Substitutions in a nanobody against a Flavobacteriaceae zinc-ribbon protein

The target is a zinc-ribbon domain-containing protein from Flavobacteriaceae.

Target sequence: MIIYGARAVHLKSAQPKSIICPSCSTQGSSVISIYRKHAHIFWIPLFPITKNGISQCQHCKKVLEPKEMPEPIKREYINLKNDTKGPIWQFAGLGIIAALISWGIYTNIEDKKKESVYLQLPQMGDVYKYKVENGNYSTFKIVDVSQDSIFISPNEYEINKIGQVYTIDKPENYSEIVYGMSKTKVKEMYDSGEIYDIDRLE

Starting nanobody, numbered sequentially along the chain: EVQLVESGGGLVQAGGSLRLSCVASGITHNLDLVAWYRQPPGNERDWVATILVSRRLYADSVKGRFTVSRDNAKNTLYLQMNSLEPEDTATYYCWDNFNQIWGQGTLVTVSS

This is the structural model for those sequences.
Amino acid sequence: MIIYGARAVHLKSAQPKSIICPSCSTQGSSVISIYRKHAHIFWIPLFPITKNGISQCQHCKKVLEPKEMPEPIKREYINLKNDTKGPIWQFAGLGIIAALISWGIYTNIEDKKKESVYLQLPQMGDVYKYKVENGNYSTFKIVDVSQDSIFISPNEYEINKIGQVYTIDKPENYSEIVYGMSKTKVKEMYDSGEIYDIDRLE
Amino acid sequence: EVQLVESGGGLVQAGGSLRLSCVASGITHNLDLVAWYRQPPGNERDWVATILVSRRLYADSVKGRFTVSRDNAKNTLYLQMNSLEPEDTATYYCWDNFNQIWGQGTLVTVSS
């Protein structure tokens, strides 16, 4: 479940002495408060929304929104609103998201560099993860290498979720029947994305 | 034309030995992946052994008793079968992976 919404943060209040409440005619009893909402997901602030405010008379408890404020009260509200800065921490969620995305991009680039080396110099024990034509995923393991070819033992199992392929990578799941593949064919499968990952124990 | 011809089969008593040969003719590639299979009477073909560039692989039922080898000068693969058991009775075939070709088979009968 994704929890999202908006939350208001109180910024500043003032109680001007010259203001007369329109409801009870008490002087200096109106408190003007400024707040700024921010959007959030899982209670983490993402970005701020427009500043807003209210006034409340402390004598009769009458609450006025900006649309309802008489001119003297509205003028004081506008002055206070313009003088009030919102906190920069309301952007914290965007900063966190940007950092996570940047880190994910960096690690993916480094992983692809390693796979390029493995592809050029295959070794016994390397595990290749690939897409099966029916939309499932499987692995094969290199059992021998020649100058122009690799010799592989395919996994006898497939799985329909790419993130769970590691669960079928068990020694007993690999076929005793070995197949040959040219290094050219393997490179074509990698370049097309049919082979999407190459694992080597280091 | 590419052909595989097996030979060396015959009748042998339990505990005995045989050496099968698989001669490849018309082959224009290295024999980098060739396998031996056997078909017992009334059953499907079972994998026996595979010879690769640097490795030799064996089914558990023959490990330690059978040995594969290769003579590249003669384009010939060998299956040395020792300590034969009546359960080893079958027609033995060689298989070339790159040409997808079976030989005609050679019959091995192991009597008790």

Every structure and binding outcome here is computed, and none is measured.

The first candidate carries R55Q in the binder's CDR2 loop. The arginine rests against target M124 and hydrogen-bonds to the backbone of target V143, while its own backbone bonds to target D144. The predicted grip tightens. Glutamine keeps all these contacts, so they do not explain the gain. This candidate becomes the template, the design on which further substitutions are made.

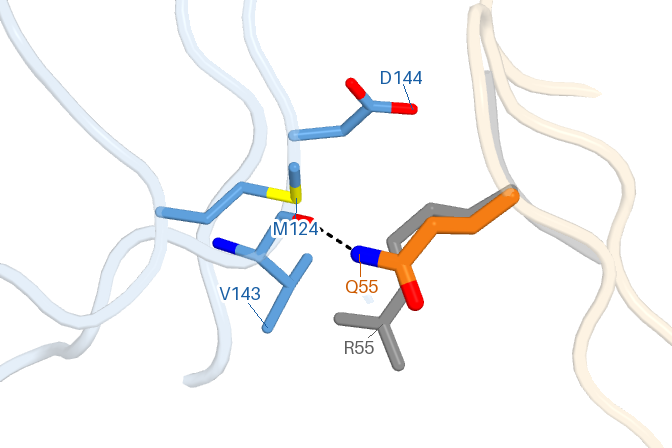
R55Q beside target M124, V143 and D144, with the old side chain gray, the new one orange and target residues blue. Throughout, dashed lines are the polar contacts of just the one model drawn; the discussion ignores those that don't recur across predictions.

Next come V53H and S54Q together. Binder V53 touches target S146 and F151, both old residues make backbone hydrogen bonds to target D144, and the serine side chain bonds to it too. Under this pair, predicted affinity goes down sharply. No reliable bound arrangement emerges. Either larger side chain could be crowding the target.

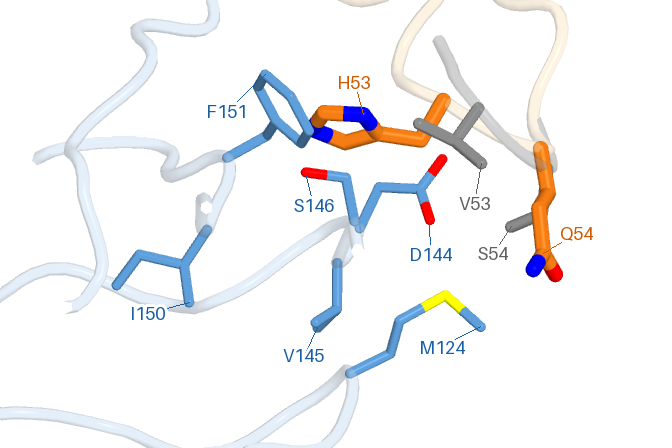
V53H and S54Q laid onto the template's pose, with target M124, D144, V145, S146, I150 and F151.

In CDR1, D32F is paired with L33V. Both old residues lie against target F151, and the leucine also reaches target V178 and Y179. This variant loses much of its predicted affinity. It cannot be placed with confidence, perhaps because of added bulk at 32, shorter reach at 33, or both.

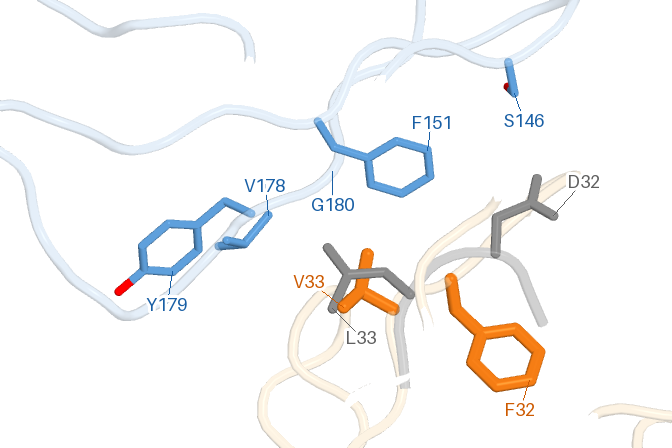
D32F and L33V with target S146, F151, V178, Y179 and G180.

V53H is now made alone, replacing the valine that meets target D144, S146 and F151. The modelled grip loosens greatly. Again there is no dependable pose, so histidine is enough to do the damage without S54Q. Its polar ring may fit poorly here.

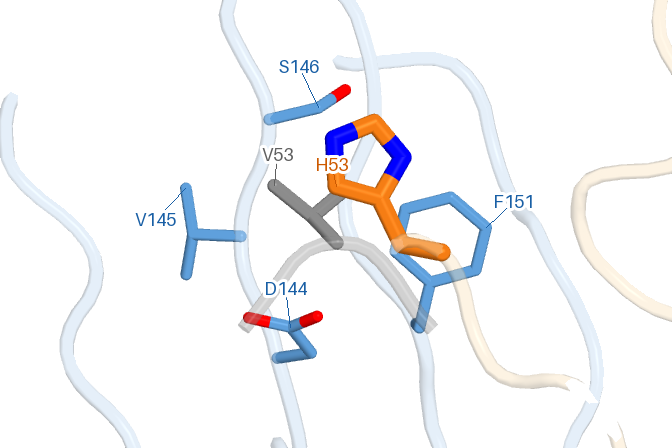
V53H with target D144, V145, S146 and F151.

V53L exchanges the same valine, beside target S146 and F151, for a longer hydrocarbon. Computed affinity goes down steeply, and the binder's placement is uncertain. Since leucine and histidine differ in polarity but both exceed valine in size, limited room is the likelier explanation.

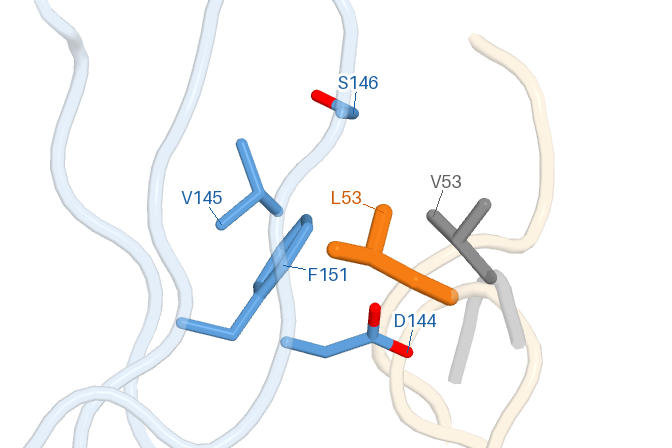
V53L laid onto the template's pose, with target D144, V145, S146 and F151.

S54T alters the serine that holds target D144 through both backbone and side chain. The variant gains predicted affinity. Threonine retains those bonds, while binder Q55 settles against target D144 and gives up its bond to the backbone of target V143. The added methyl group may steady the loop while preserving the hydroxyl. S54T joins R55Q in the template.

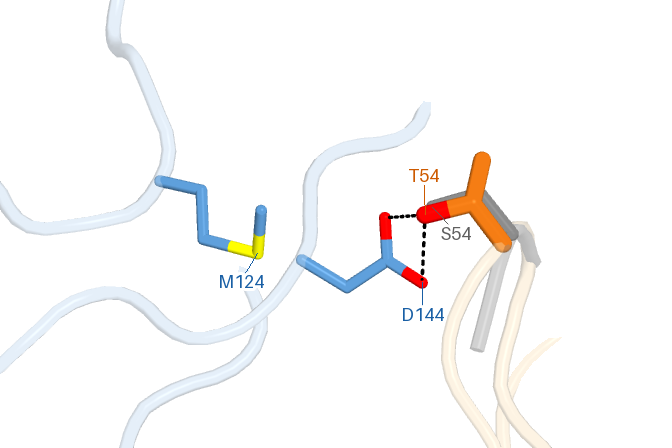
S54T with target M124 and D144.

D32R reverses the charge of a binder residue resting on target F151. The predicted grip is much looser. Yet arginine keeps that contact and forms a salt bridge with target D148, and binder V53 and F98 both come against target F151. These contacts do not explain the loss, a reminder that an added salt bridge need not improve a design.

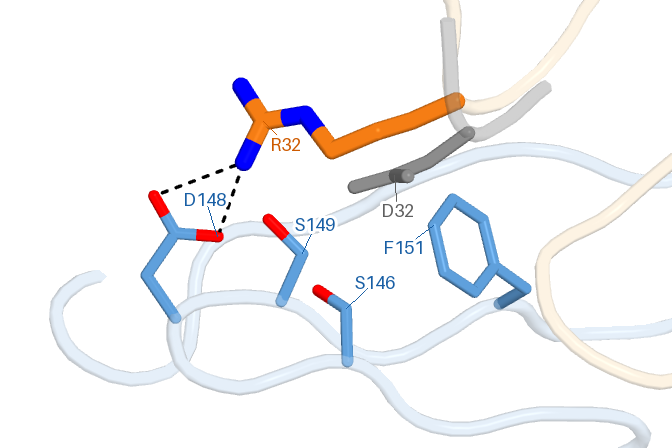
D32R with target S146, D148, S149 and F151.

L33K replaces the leucine nestled among target F151, V178 and Y179. Under this substitution, expected affinity falls a long way. No convincing complex is found, plausibly because lysine brings a charge into a hydrophobic patch, where shedding its surrounding water is costly.

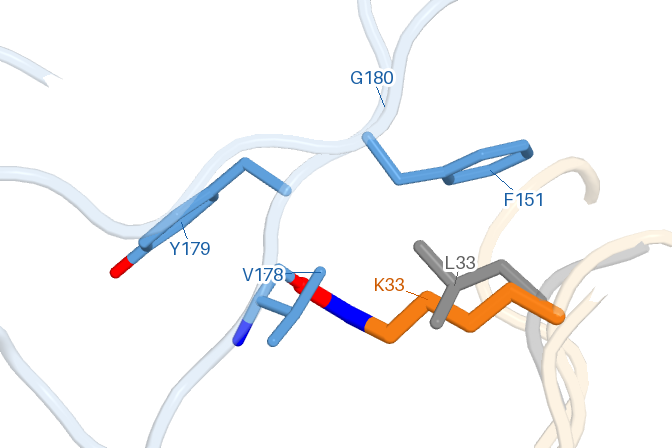
L33K with target F151, V178, Y179 and G180.

V53P is combined with the reversion T54S. In the template, the valine touches target S146, and both residues hydrogen-bond to target D144. This variant roughly keeps its predicted affinity, and the template stays unchanged. Proline, which has no backbone NH, loses its position's hydrogen bond but lies against target D144 and F151. Serine keeps its bonds, and binder Q55 trades its packing against target D144 for the earlier bond to target V143. Since threonine previously beat serine, the compact proline may be offsetting the reversion.

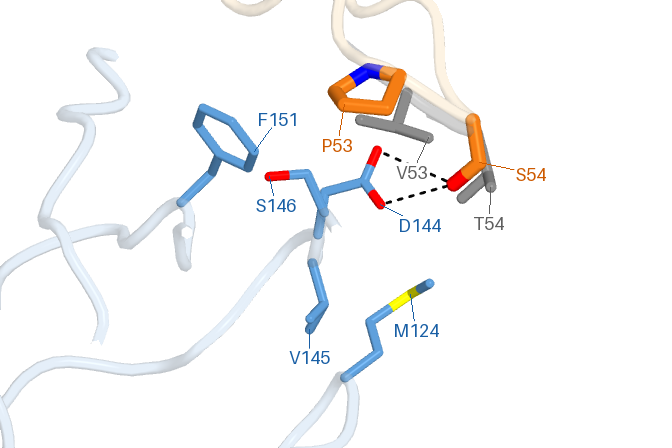
V53P and T54S with target M124, D144, V145, S146 and F151.

In CDR3, the binder is altered by N97R, where the asparagine only grazes target G180. Its modelled grip is thereby greatly loosened. No trustworthy pose remains to inspect, but a long, charged side chain may find no partner on this stretch of the target.

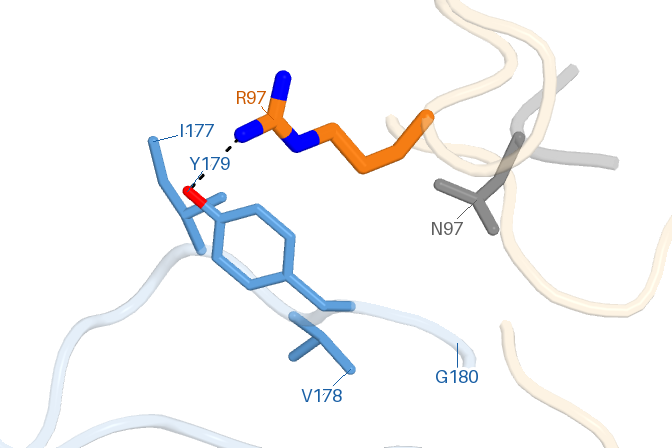
N97R with target I177, V178, Y179 and G180.

Q55Y changes the glutamine that lies against target M124 and D144 and bonds to the latter through its backbone. Predicted affinity drops sharply. The binder has no well-defined placement, possibly because a rigid ring cannot adapt to a space that flexible glutamine and arginine can both occupy.

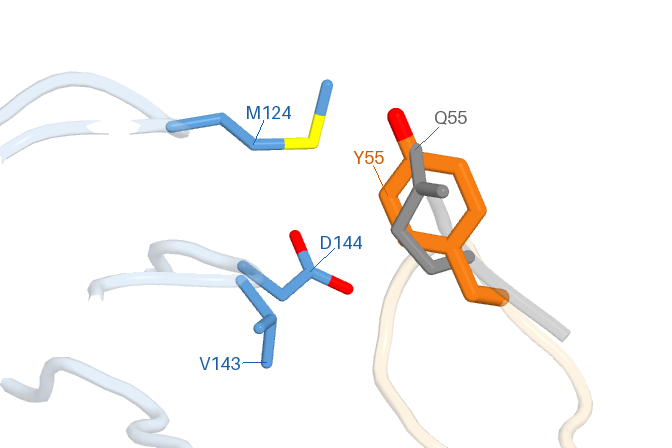
Q55Y with target M124, V143 and D144.

L33I puts an isomer in place of the leucine touching target F151, V178 and Y179. The variant loses a great deal of computed affinity and has no reliable pose. Size and hydrophobicity hardly change, so shape probably matters: isoleucine branches closer to the backbone than leucine does.

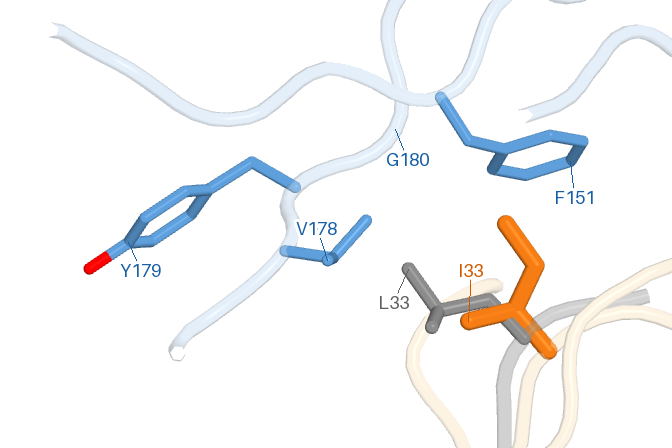
L33I laid onto the template's pose, with target F151, V178, Y179 and G180.

L52E replaces a CDR2 leucine in contact with target V143, D144, F151 and V178. The predicted grip slackens severely, and the bound arrangement is left in doubt. Glutamate would probably bury a charge among hydrophobic groups, next to the like charge of target D144.

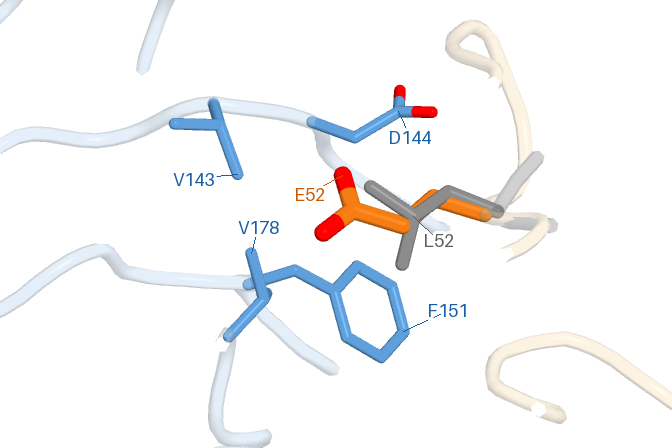
L52E laid onto the template's pose, with target V143, D144, F151 and V178.

V53P returns, now with N97Y. The valine touches target S146 and bonds through its backbone to target D144, while the asparagine just brushes target G180. Under this pair, predicted affinity goes up. Proline again rests on target D144 and F151. Tyrosine lies against target Y179 and G180 and hydrogen-bonds to the glycine's backbone, and binder F98 gains contact with target F151. Both new residues plausibly fill out the interface, but neither is tested alone, so the credit cannot be divided. Both enter the template.

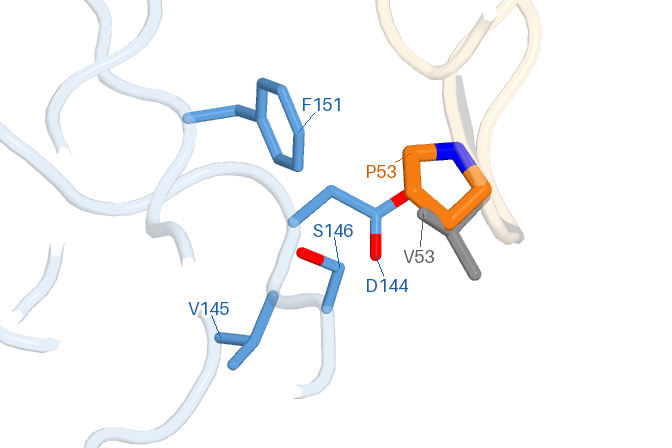
V53P with target D144, V145, S146 and F151.

L52F substitutes an aromatic ring for the leucine, which now touches target D144, F151 and V178. This variant loses heavily in modelled affinity and cannot be positioned reliably. Taken with L52E, this suggests that the site needs a hydrophobic side chain of about leucine's size and shape.

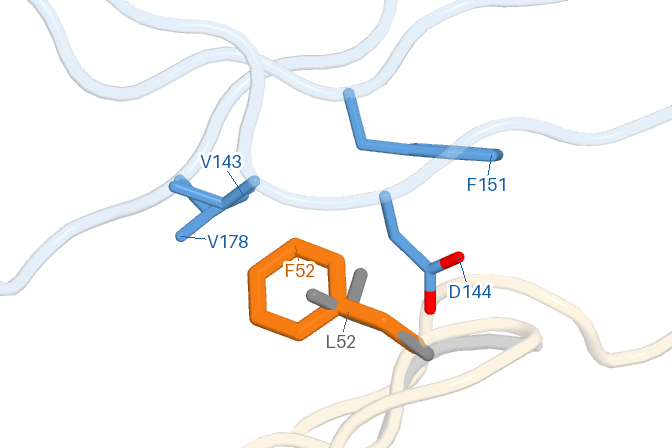
L52F laid onto the template's pose, with target V143, D144, F151 and V178.

Another candidate combines L57R and F98L. Binder L57 scarcely reaches target V178, while binder F98 sits against target F151 and G180. The expected grip is far weaker. Arginine lies along target V143 and V178, but the new leucine makes no consistent contact. Binder Q55 regains its bond to target V143 while losing its contacts with target M124 and D144, including the backbone hydrogen bond. Either the missing ring or the rearranged CDR2 contacts could be responsible.

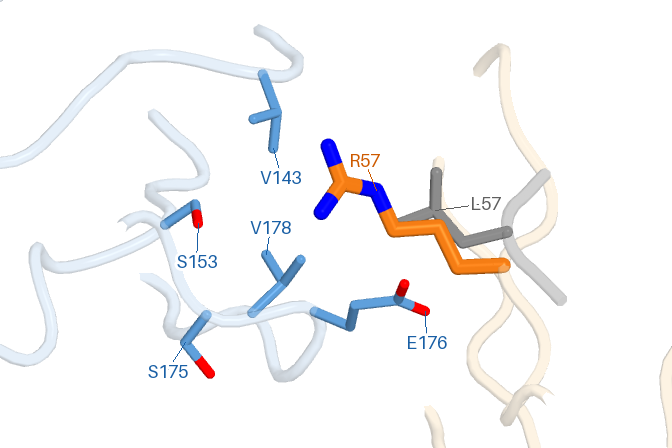
L57R with target V143, S153, S175, E176 and V178.

L57R is also paired with L33G, so that the leucine skimming target V178 changes along with the one contacting target F151, V178 and Y179. Predicted affinity goes down. Glycine barely reaches target F151, arginine again meets target V143 and V178, and binder Q55 shifts as in the previous candidate. That repeated shift points to L57R as its cause, although the lost packing at binder position 33 may also contribute to the decline.

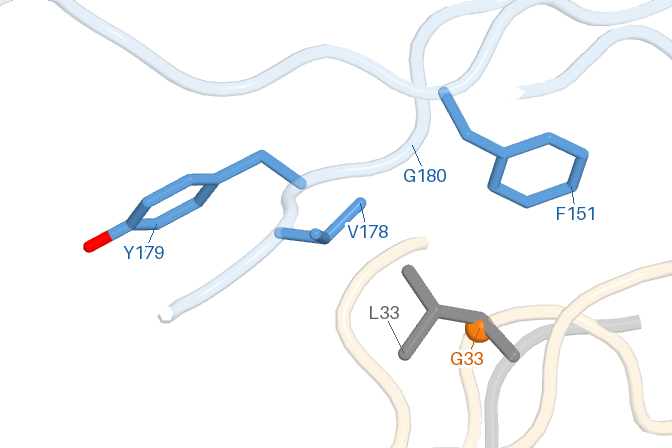
L33G with target F151, V178, Y179 and G180.

The best design overall carries V53P, S54T, R55Q and N97Y. It is predicted to bind far better than the starting nanobody, with moderate confidence in the modelled interface.

Final sequence: EVQLVESGGGLVQAGGSLRLSCVASGITHNLDLVAWYRQPPGNERDWVATILPTQRLYADSVKGRFTVSRDNAKNTLYLQMNSLEPEDTATYYCWDYFNQIWGQGTLVTVSS

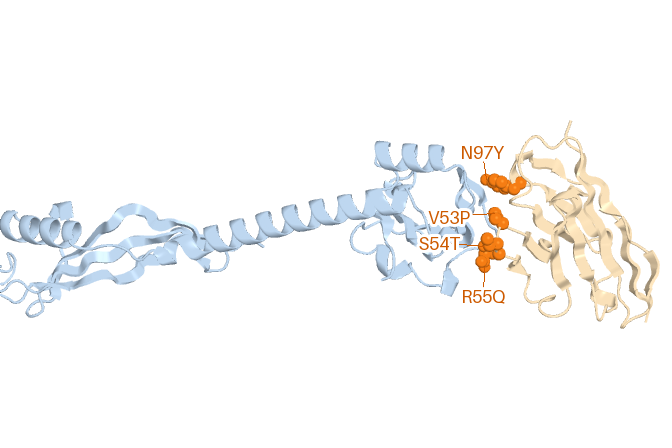
The whole final complex, with the target pale blue, the binder pale orange and side chains that differ from the start as orange spheres.

The predictions favor a binder that covers the target's hydrophobic patch at F151, V178 and Y179 while hydrogen-bonding to target D144. On the binder, that means leucines at 33 and 52, a compact proline or valine at 53, a small hydroxyl-bearing residue at 54, preferably threonine, and glutamine at 55 beside target M124. In the best combination, binder P53 accompanies the aromatic pair Y97 and F98, which between them cover target F151, Y179 and G180. The binder's framework W47 rests on target E176 and I177, though no substitution tests its importance.

The predictions disfavor charge or altered shape at binder positions 33 and 52, larger side chains at 53, tyrosine at 55, and arginine at 32 or 97. Arginine at 57 and loss of the ring at 98 are also suspect, but appear only in paired substitutions. Against this target, close fit seems to count for more than added bulk or charge.